Designing an antibody Fv against ribosomal protein bS16

The target was bS16, a protein of the small ribosomal subunit, from Gammaproteobacteria.

Target sequence: MVTIRLSRGGSKKNPFYQIVVADIRSKRDGRYIERLGFYNPTAKGGEIPLRIDRERADYWISQGAQPTDRAKQLLKQAASEAVAA

Starting Fv: VH: QVQLQESGPGLVKPSETLSLTCTVSGGSIKGYLLSWIRQPPGKGLEWIGYIIPGIMTEYNPSLKSRVTISVDTAKNQFSLNLNSVTAADTAVYYCARRSSIKDKKGRRITIIDVWGQGTPVTVSS VL: DIVMTQSPLSLPVTPGEPASMSCRSSQSLLYSNGKNLLDWYLQKPGQSPQLLIYLASNRASGVSDRFSGSGSGTNFTLKISRVEAEDVGVYYCMQHRSFTETFGPGTKVDIK

A model of the two together, with the target as the first chain:
Amino acid sequence: MVTIRLSRGGSKKNPFYQIVVADIRSKRDGRYIERLGFYNPTAKGGEIPLRIDRERADYWISQGAQPTDRAKQLLKQAASEAVAA
Amino acid sequence: QVQLQESGPGLVKPSETLSLTCTVSGGSIKGYLLSWIRQPPGKGLEWIGYIIPGIMTEYNPSLKSRVTISVDTAKNQFSLNLNSVTAADTAVYYCARRSSIKDKKGRRITIIDVWGQGTPVTVSS
Amino acid sequence: DIVMTQSPLSLPVTPGEPASMSCRSSQSLLYSNGKNLLDWYLQKPGQSPQLLIYLASNRASGVSDRFSGSGSGTNFTLKISRVEAEDVGVYYCMQHRSFTETFGPGTKVDIK
Repeated sequence: MVTIRLSRGGSKKNPFYQIVVADIRSKRDGRYIERLGFYNPTAKGGEIPLRIDRERADYWISQGAQPTDRAKQLLKQAASEAVAA
Repeated sequence: QVQLQESGPGLVKPSETLSLTCTVSGGSIKGYLLSWIRQPPGKGLEWIGYIIPGIMTEYNPSLKSRVTISVDTAKNQFSLNLNSVTAADTAVYYCARRSSIKDKKGRRITIIDVWGQGTPVTVSS
Repeated sequence: DIVMTQSPLSLPVTPGEPASMSCRSSQSLLYSNGKNLLDWYLQKPGQSPQLLIYLASNRASGVSDRFSGSGSGTNFTLKISRVEAEDVGVYYCMQHRSFTETFGPGTKVDIK
């Protein structure tokens, strides 16, 4: 079973998240099928907070991938923002 | 004012590695999208790739096997390495920074807000 | 890969008159938020490129209202309502709809 989830990176005080397609049975962050983008929760000023390839996300969902609740929120946010760059 | 300045050798021998550095002054690199773009003589602009420090890189597929973009956060710099150069890699090389801004309706968008001056590189024996 | 084309490649203009140029993409640049991820840059002779229009139709800070961008999907237009001598240079469109970005070949604007 394939999921769309966040994979934590960065440091304890400065985390960021890759948004990835992965097998749900994967036990660790860092293993994934495809990277869809990233989320920087501590972005400020002109820093880039969110970037998602929505077209690739939609493809995987059409193939049965299940987004986590957090991934769903970010996918919804990306649909309302121009963040593909 | 944020300023970007490219530096590096102007002449590189074929088959060697082209190495350029972009120094950012008056602004930050962390969390920004940092790009390299080149322009061969008399030709148009060609995107090489970008890095978001510590987060991701993307490269032009035609160059991906030869290119590496890296950062030195302590020096507020980012760099381009292009391996195995040929005469086709002769160009003016630009660094650029993208930032996120809000539009009139408060939505976040990303634009290139600063370009470097460009540095000419010739690949010749 | 998204291929970008521009027309014309060379555009001779007369000061005081309008000018128009087009940009086309091999795939739609429309994002799910209704915005087209296409920017326009002007490179004046001997200078670095500078941002002119972002997201198809928005003028960058400091850009004259003589410039306007329009279009959606795969077809885009940049217009200059009254050409001035300082408008000489090469105009590039650039897509960032894909993570791998692409410039068009440029439209060179010269005074007749």

The site spanned a strand surface bearing Phe16, Arg35, Phe38 and Arg51, a loop from Gly45 to Pro49, and helical stretches around Arg54 and Ala79. Numbering runs sequentially along each chain, without an antibody numbering scheme. All structures, and all judgments of whether binding rose, fell or held, were computed rather than measured. Each mutant was made from, and compared with, the best design so far, called the template.

1. Heavy-chain G31Y ranked far worse and was discarded. Gly31, in CDR-H1, had formed a backbone-to-backbone hydrogen bond with target Ile48, whereas the mutant could not be placed reliably on the target. Such a close approach may leave no room for a ring, or may need a conformation that glycine adopts easily.

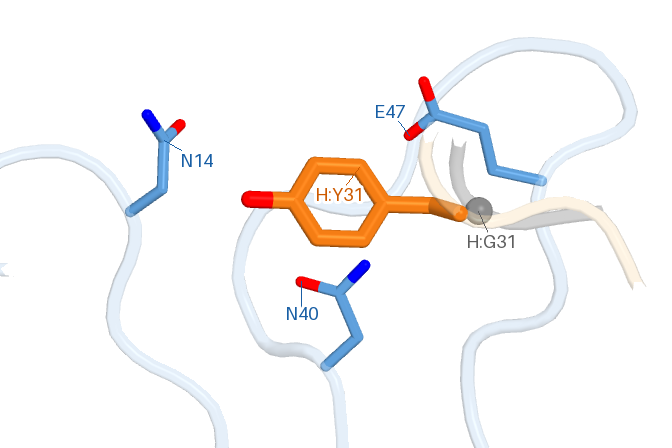
Heavy-chain G31Y is shown near target Asn14, Asn40 and Glu47, with the old side chain gray, the new one orange and target residues blue. Only one of the repeated predictions is pictured each time, with dashes for its possible hydrogen bonds; the text follows the consensus of the predictions, so the two can differ.

2. Heavy-chain R108I was predicted to bind more tightly and became the template. In CDR-H3, Arg108 had hydrogen-bonded to the backbone of target Gly45 and Ala82. Isoleucine instead packed against target Pro49, while heavy-chain Ser100 gained hydrogen bonds to the backbone of target Gly46 and Glu47. A compact nonpolar side chain probably suited the proline ring and let the two loops settle together.

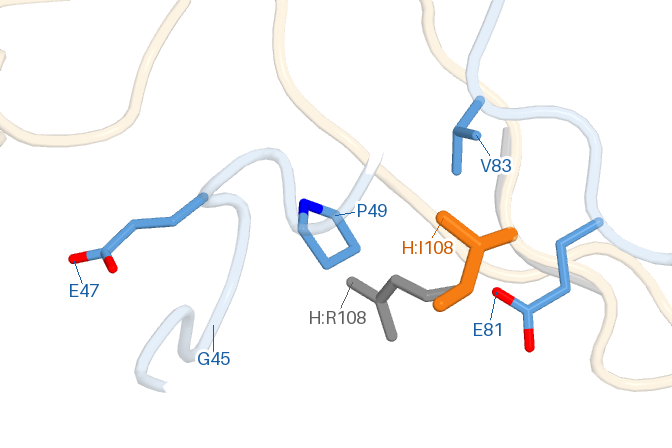
Heavy-chain R108I is shown with target Gly45, Glu47, Pro49, Glu81 and Val83.

3. Heavy-chain I109V left predicted affinity essentially unchanged and was not kept. Neither side chain at this CDR-H3 position touched the target consistently, which may be why losing a methyl group mattered little.

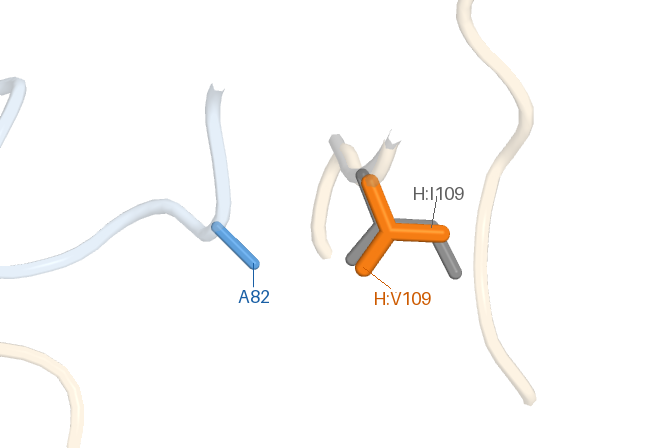
Heavy-chain I109V is shown with target Ala82.

4. Heavy-chain K30R ranked about level with the template, which was retained. Lys30, in CDR-H1, had only grazed target Asn14 and Glu47. Arginine hydrogen-bonded to the Asn14 backbone and lay against Asn14 and Phe16, but heavy-chain Leu33 and Met56 lost packing on target Ile48 and Phe38, respectively. The gains and losses may have cancelled.

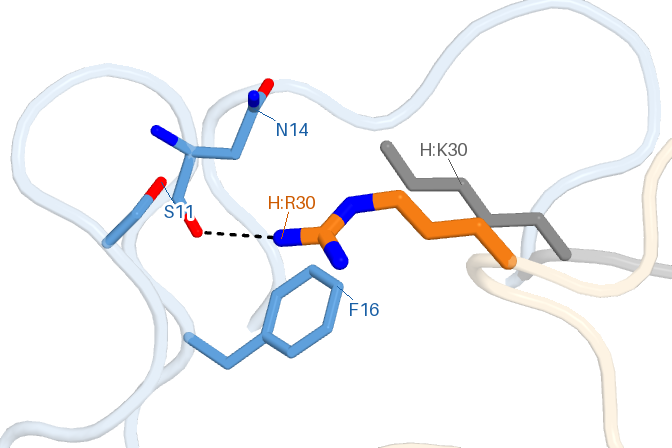
Heavy-chain K30R is shown with target Ser11, Asn14 and Phe16.

5. With heavy-chain K30R + light-chain R97Y, predicted affinity increased, and both edits were carried forward. Heavy-chain Arg30 now formed a salt bridge with target Glu47. In CDR-L3, Arg97 had hardly reached target Asp53 and Glu55. Tyrosine packed along Arg54 and Glu55, made a backbone hydrogen bond with Arg54 and also hydrogen-bonded to Asp58. Since K30R alone had been neutral, the tyrosine probably mattered more, offering this helix both a flat face and a polar tip.

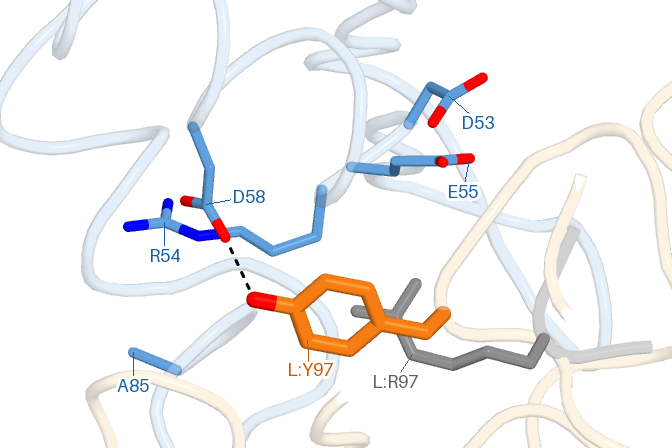
Light-chain R97Y is shown with target Asp53, Arg54, Glu55 and Asp58.

6. Heavy-chain I55L + light-chain Y97G was predicted to bind far more weakly and was dropped. In CDR-H2, leucine preserved the packing of Ile55 on target Phe16 and Phe38 and added backbone hydrogen bonds to Gln18 and Arg35. Glycine lost all the contacts of light-chain Tyr97, and light-chain Ile2 and Gln27 came away from target Glu55. Removing the ring was the likelier cause, although neither edit was tested alone.

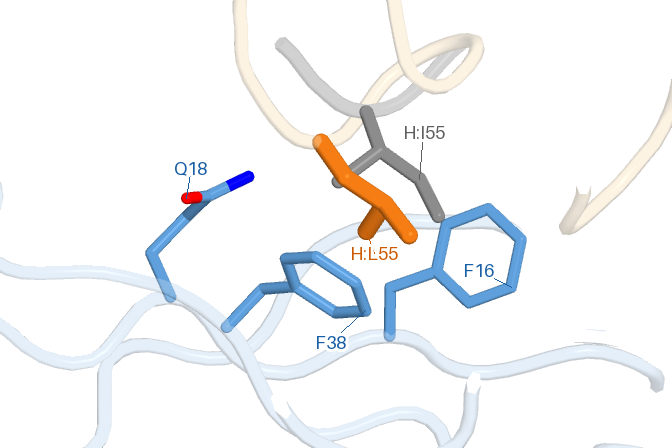
Heavy-chain I55L is shown with target Phe16, Gln18 and Phe38.

7. Heavy-chain P53N + I109V ranked far better and became the template. Pro53, in CDR-H2, had made no lasting contact, whereas asparagine rested on target Phe16. Val109 remained out of contact. The Fv shifted: heavy-chain Leu33 reached target Phe38, heavy-chain Ile52 reached Phe16, and heavy-chain Ile55 traded Phe38 for Gly9. Because I109V had been neutral on an earlier template, P53N was the probable source of the gain, perhaps by freeing a backbone that proline had constrained.

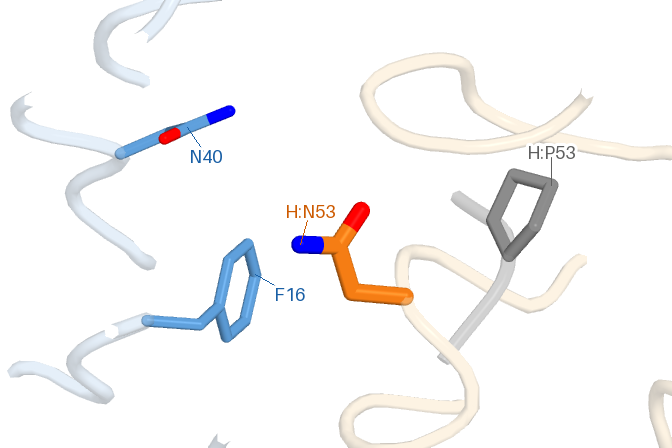
Heavy-chain P53N is shown with target Phe16 and Asn40.

8. Heavy-chain S100L + light-chain N33E made no clear difference to predicted affinity, and neither edit was kept. Leucine retained the backbone pairing of Ser100 with target Gly46, but exchanged its other hydrogen bonds and its Ile48 contact for packing on Gly46, Pro49 and Ala84. Heavy-chain Ile108 lost its own contact with Pro49, so one nonpolar residue may simply have displaced another. Light-chain position 33 only brushed the target with either side chain.

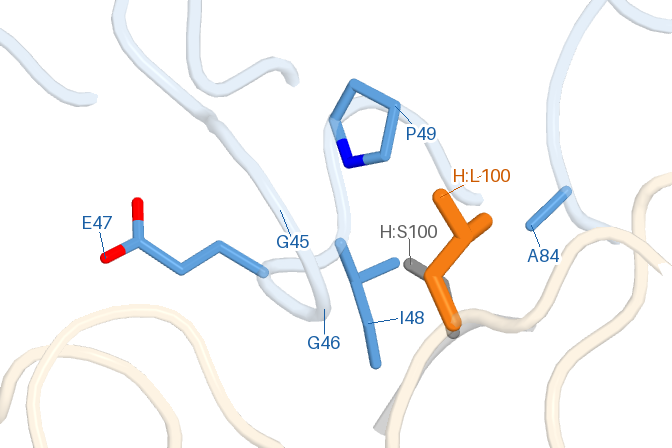
Heavy-chain S100L is shown with the target loop from Gly45 to Pro49 and with Ala84.

9. Heavy-chain L33Y + T110R ranked worse, so the template stood. Like Leu33, tyrosine packed on target Phe38 and Ile48. It also hydrogen-bonded to target Arg51, while heavy-chain Tyr50 lost its bond to that residue. Arg110 kept the contact of Thr110 with Ile48 and formed a salt bridge with target Glu81, but placed a positive charge beside Arg51. Crowding or repulsion could explain the decline, and the pair did not reveal which edit was responsible.

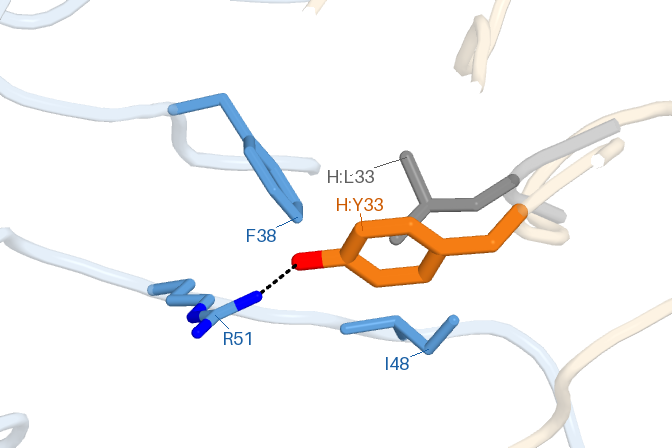
Heavy-chain L33Y is shown with target Phe38, Ile48 and Arg51.

10. Light-chain Y31R ranked about the same and was set aside. In CDR-L1, Tyr31 had hydrogen-bonded to the backbone of target Ile52 and packed on Arg54, whereas arginine made no persistent contact. The contacts did not explain why this loss was tolerated.

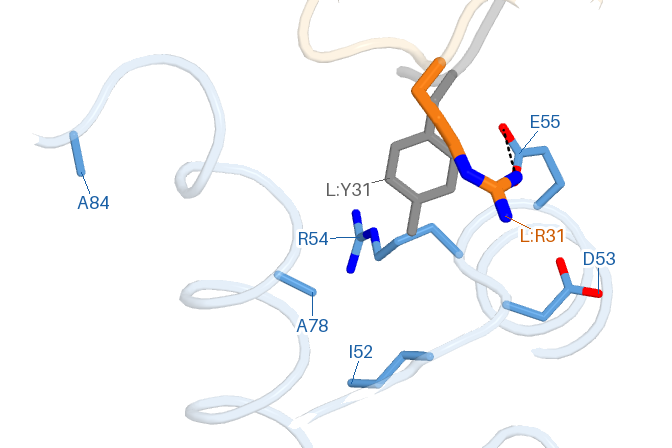
Light-chain Y31R is shown with target Ile52, Asp53, Arg54, Glu55 and Ala78.

11. After heavy-chain R30I, predicted affinity held steady, and arginine stayed. In this template Arg30 only skimmed target Asn14 and Glu47, and isoleucine likewise skimmed Glu47. Similar results with lysine, arginine and isoleucine suggested that this position contributed little.

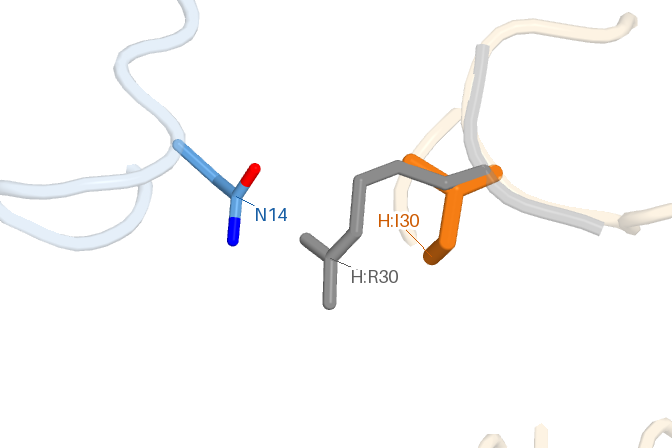
Heavy-chain R30I is shown with target Asn14.

12. For heavy-chain N53A + I108K, predicted affinity decreased sharply, and the mutant was discarded. Alanine lost the contact of Asn53 with target Phe16, and lysine merely grazed target Pro49, where Ile108 had packed. The Fv shifted, pulling heavy-chain Leu33 off target Phe38 and Ile48, and heavy-chain Ile52 off Phe16. Both edits altered positions linked to earlier gains, so either or both could have caused the drop.

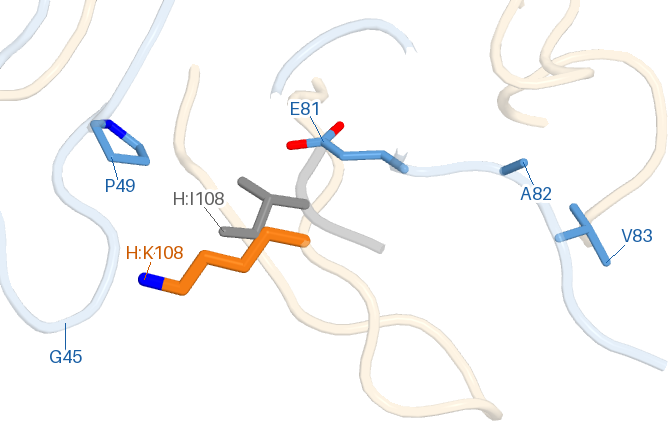
Heavy-chain I108K is shown with target Gly45, Pro49, Glu81, Ala82 and Val83.

13. Light-chain F99L was predicted to bind more tightly and was adopted. In CDR-L3, leucine kept the packing of Phe99 on target Leu36, Gly37, Arg51 and Asp53, giving up only Ile52. Elsewhere, heavy-chain Met56 reached target Phe16, light-chain Ser32 reached target Ala79, and light-chain Tyr97 hydrogen-bonded to the backbone of target Glu55. The smaller hydrophobic side chain may have allowed a closer fit against the strands.

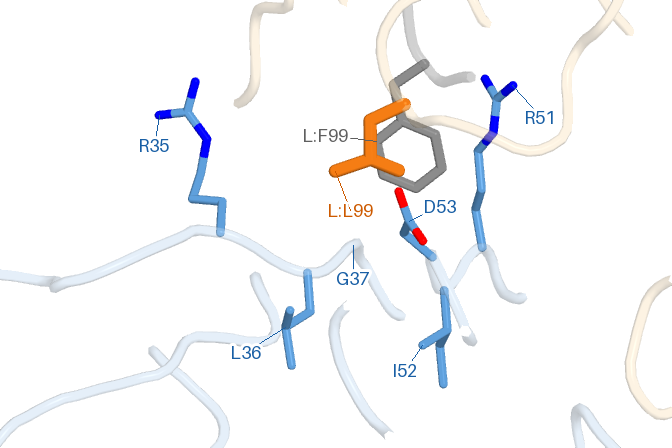
Light-chain F99L is shown with target Leu36, Gly37, Arg51, Ile52 and Asp53.

14. Heavy-chain R107W ranked on a par with the template and was not carried forward. Arg107, in CDR-H3, had lain against target Glu81, and tryptophan covered both Glu81 and Ala82. Neither the charge nor the extra surface appeared decisive there.

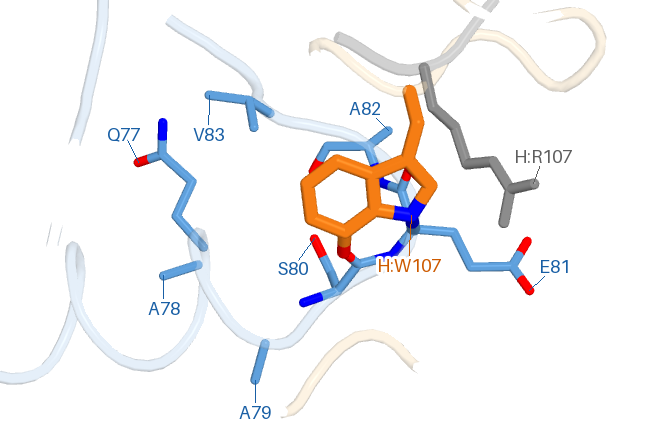
Heavy-chain R107W is shown with the target stretch from Gln77 to Val83.

15. Heavy-chain L33W + light-chain L99T ranked far worse and was dropped. Both leucines had packed against the target strands, on either side of Arg51's immediate neighbours or on Arg51 itself, but the mutant gave no trustworthy model of the complex. Tryptophan may have been too bulky, or threonine too short and polar; the two effects could not be separated.

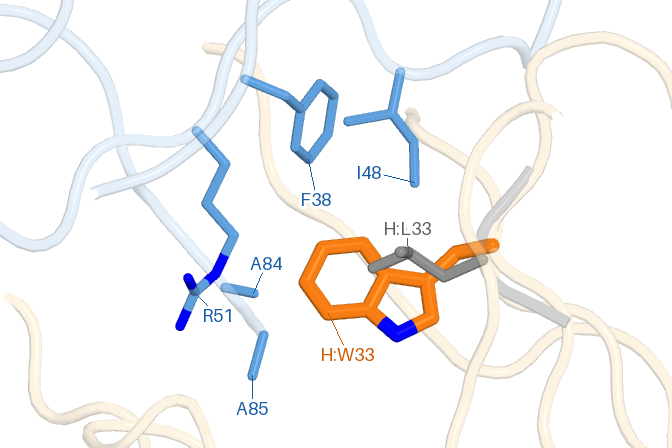
Heavy-chain L33W is shown with target Phe38, Ile48 and Arg51.

The best design was mutant 13, carrying heavy-chain K30R + P53N + R108I + I109V and light-chain R97Y + F99L. It ranked far better than the starting Fv, and its interface was modelled with confidence.

Final Fv: VH: QVQLQESGPGLVKPSETLSLTCTVSGGSIRGYLLSWIRQPPGKGLEWIGYIINGIMTEYNPSLKSRVTISVDTAKNQFSLNLNSVTAADTAVYYCARRSSIKDKKGRIVTIIDVWGQGTPVTVSS VL: DIVMTQSPLSLPVTPGEPASMSCRSSQSLLYSNGKNLLDWYLQKPGQSPQLLIYLASNRASGVSDRFSGSGSGTNFTLKISRVEAEDVGVYYCMQHYSLTETFGPGTKVDIK

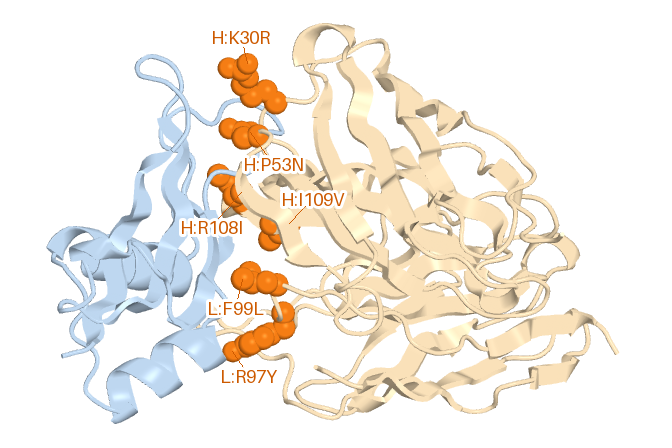
The final complex is shown with the target pale blue, the binder pale orange and side chains that differ from the start as orange spheres.

Overall, the predictions favored moderately sized nonpolar side chains: heavy-chain Leu33, Ile52, Ile55 and Met56 over target Phe16 and Phe38, heavy-chain Ile108 on target Pro49, and light-chain Leu99 beside target Leu36 and Gly37. They also favored asparagine at heavy-chain 53, against target Phe16, and tyrosine at light-chain 97, along the target helix at Glu55. Polar contacts completed the modelled interface. Heavy-chain Gly31 and Ser100 bonded to the target loop backbone, heavy-chain Glu58 paired with target Arg35, and heavy-chain Tyr50 and light-chain Glu101 engaged target Arg51.

The clearest thing to avoid was a bulky residue at heavy-chain 31. On the weaker evidence of paired edits, the predictions also disfavored aromatic rings at heavy-chain 33, alanine at heavy-chain 53, positive charge at heavy-chain 108 or 110, and small residues at light-chain 97 or 99. Heavy-chain 30, 107 and 109 and light-chain 31 tolerated the substitutions tried, with little change in predicted affinity.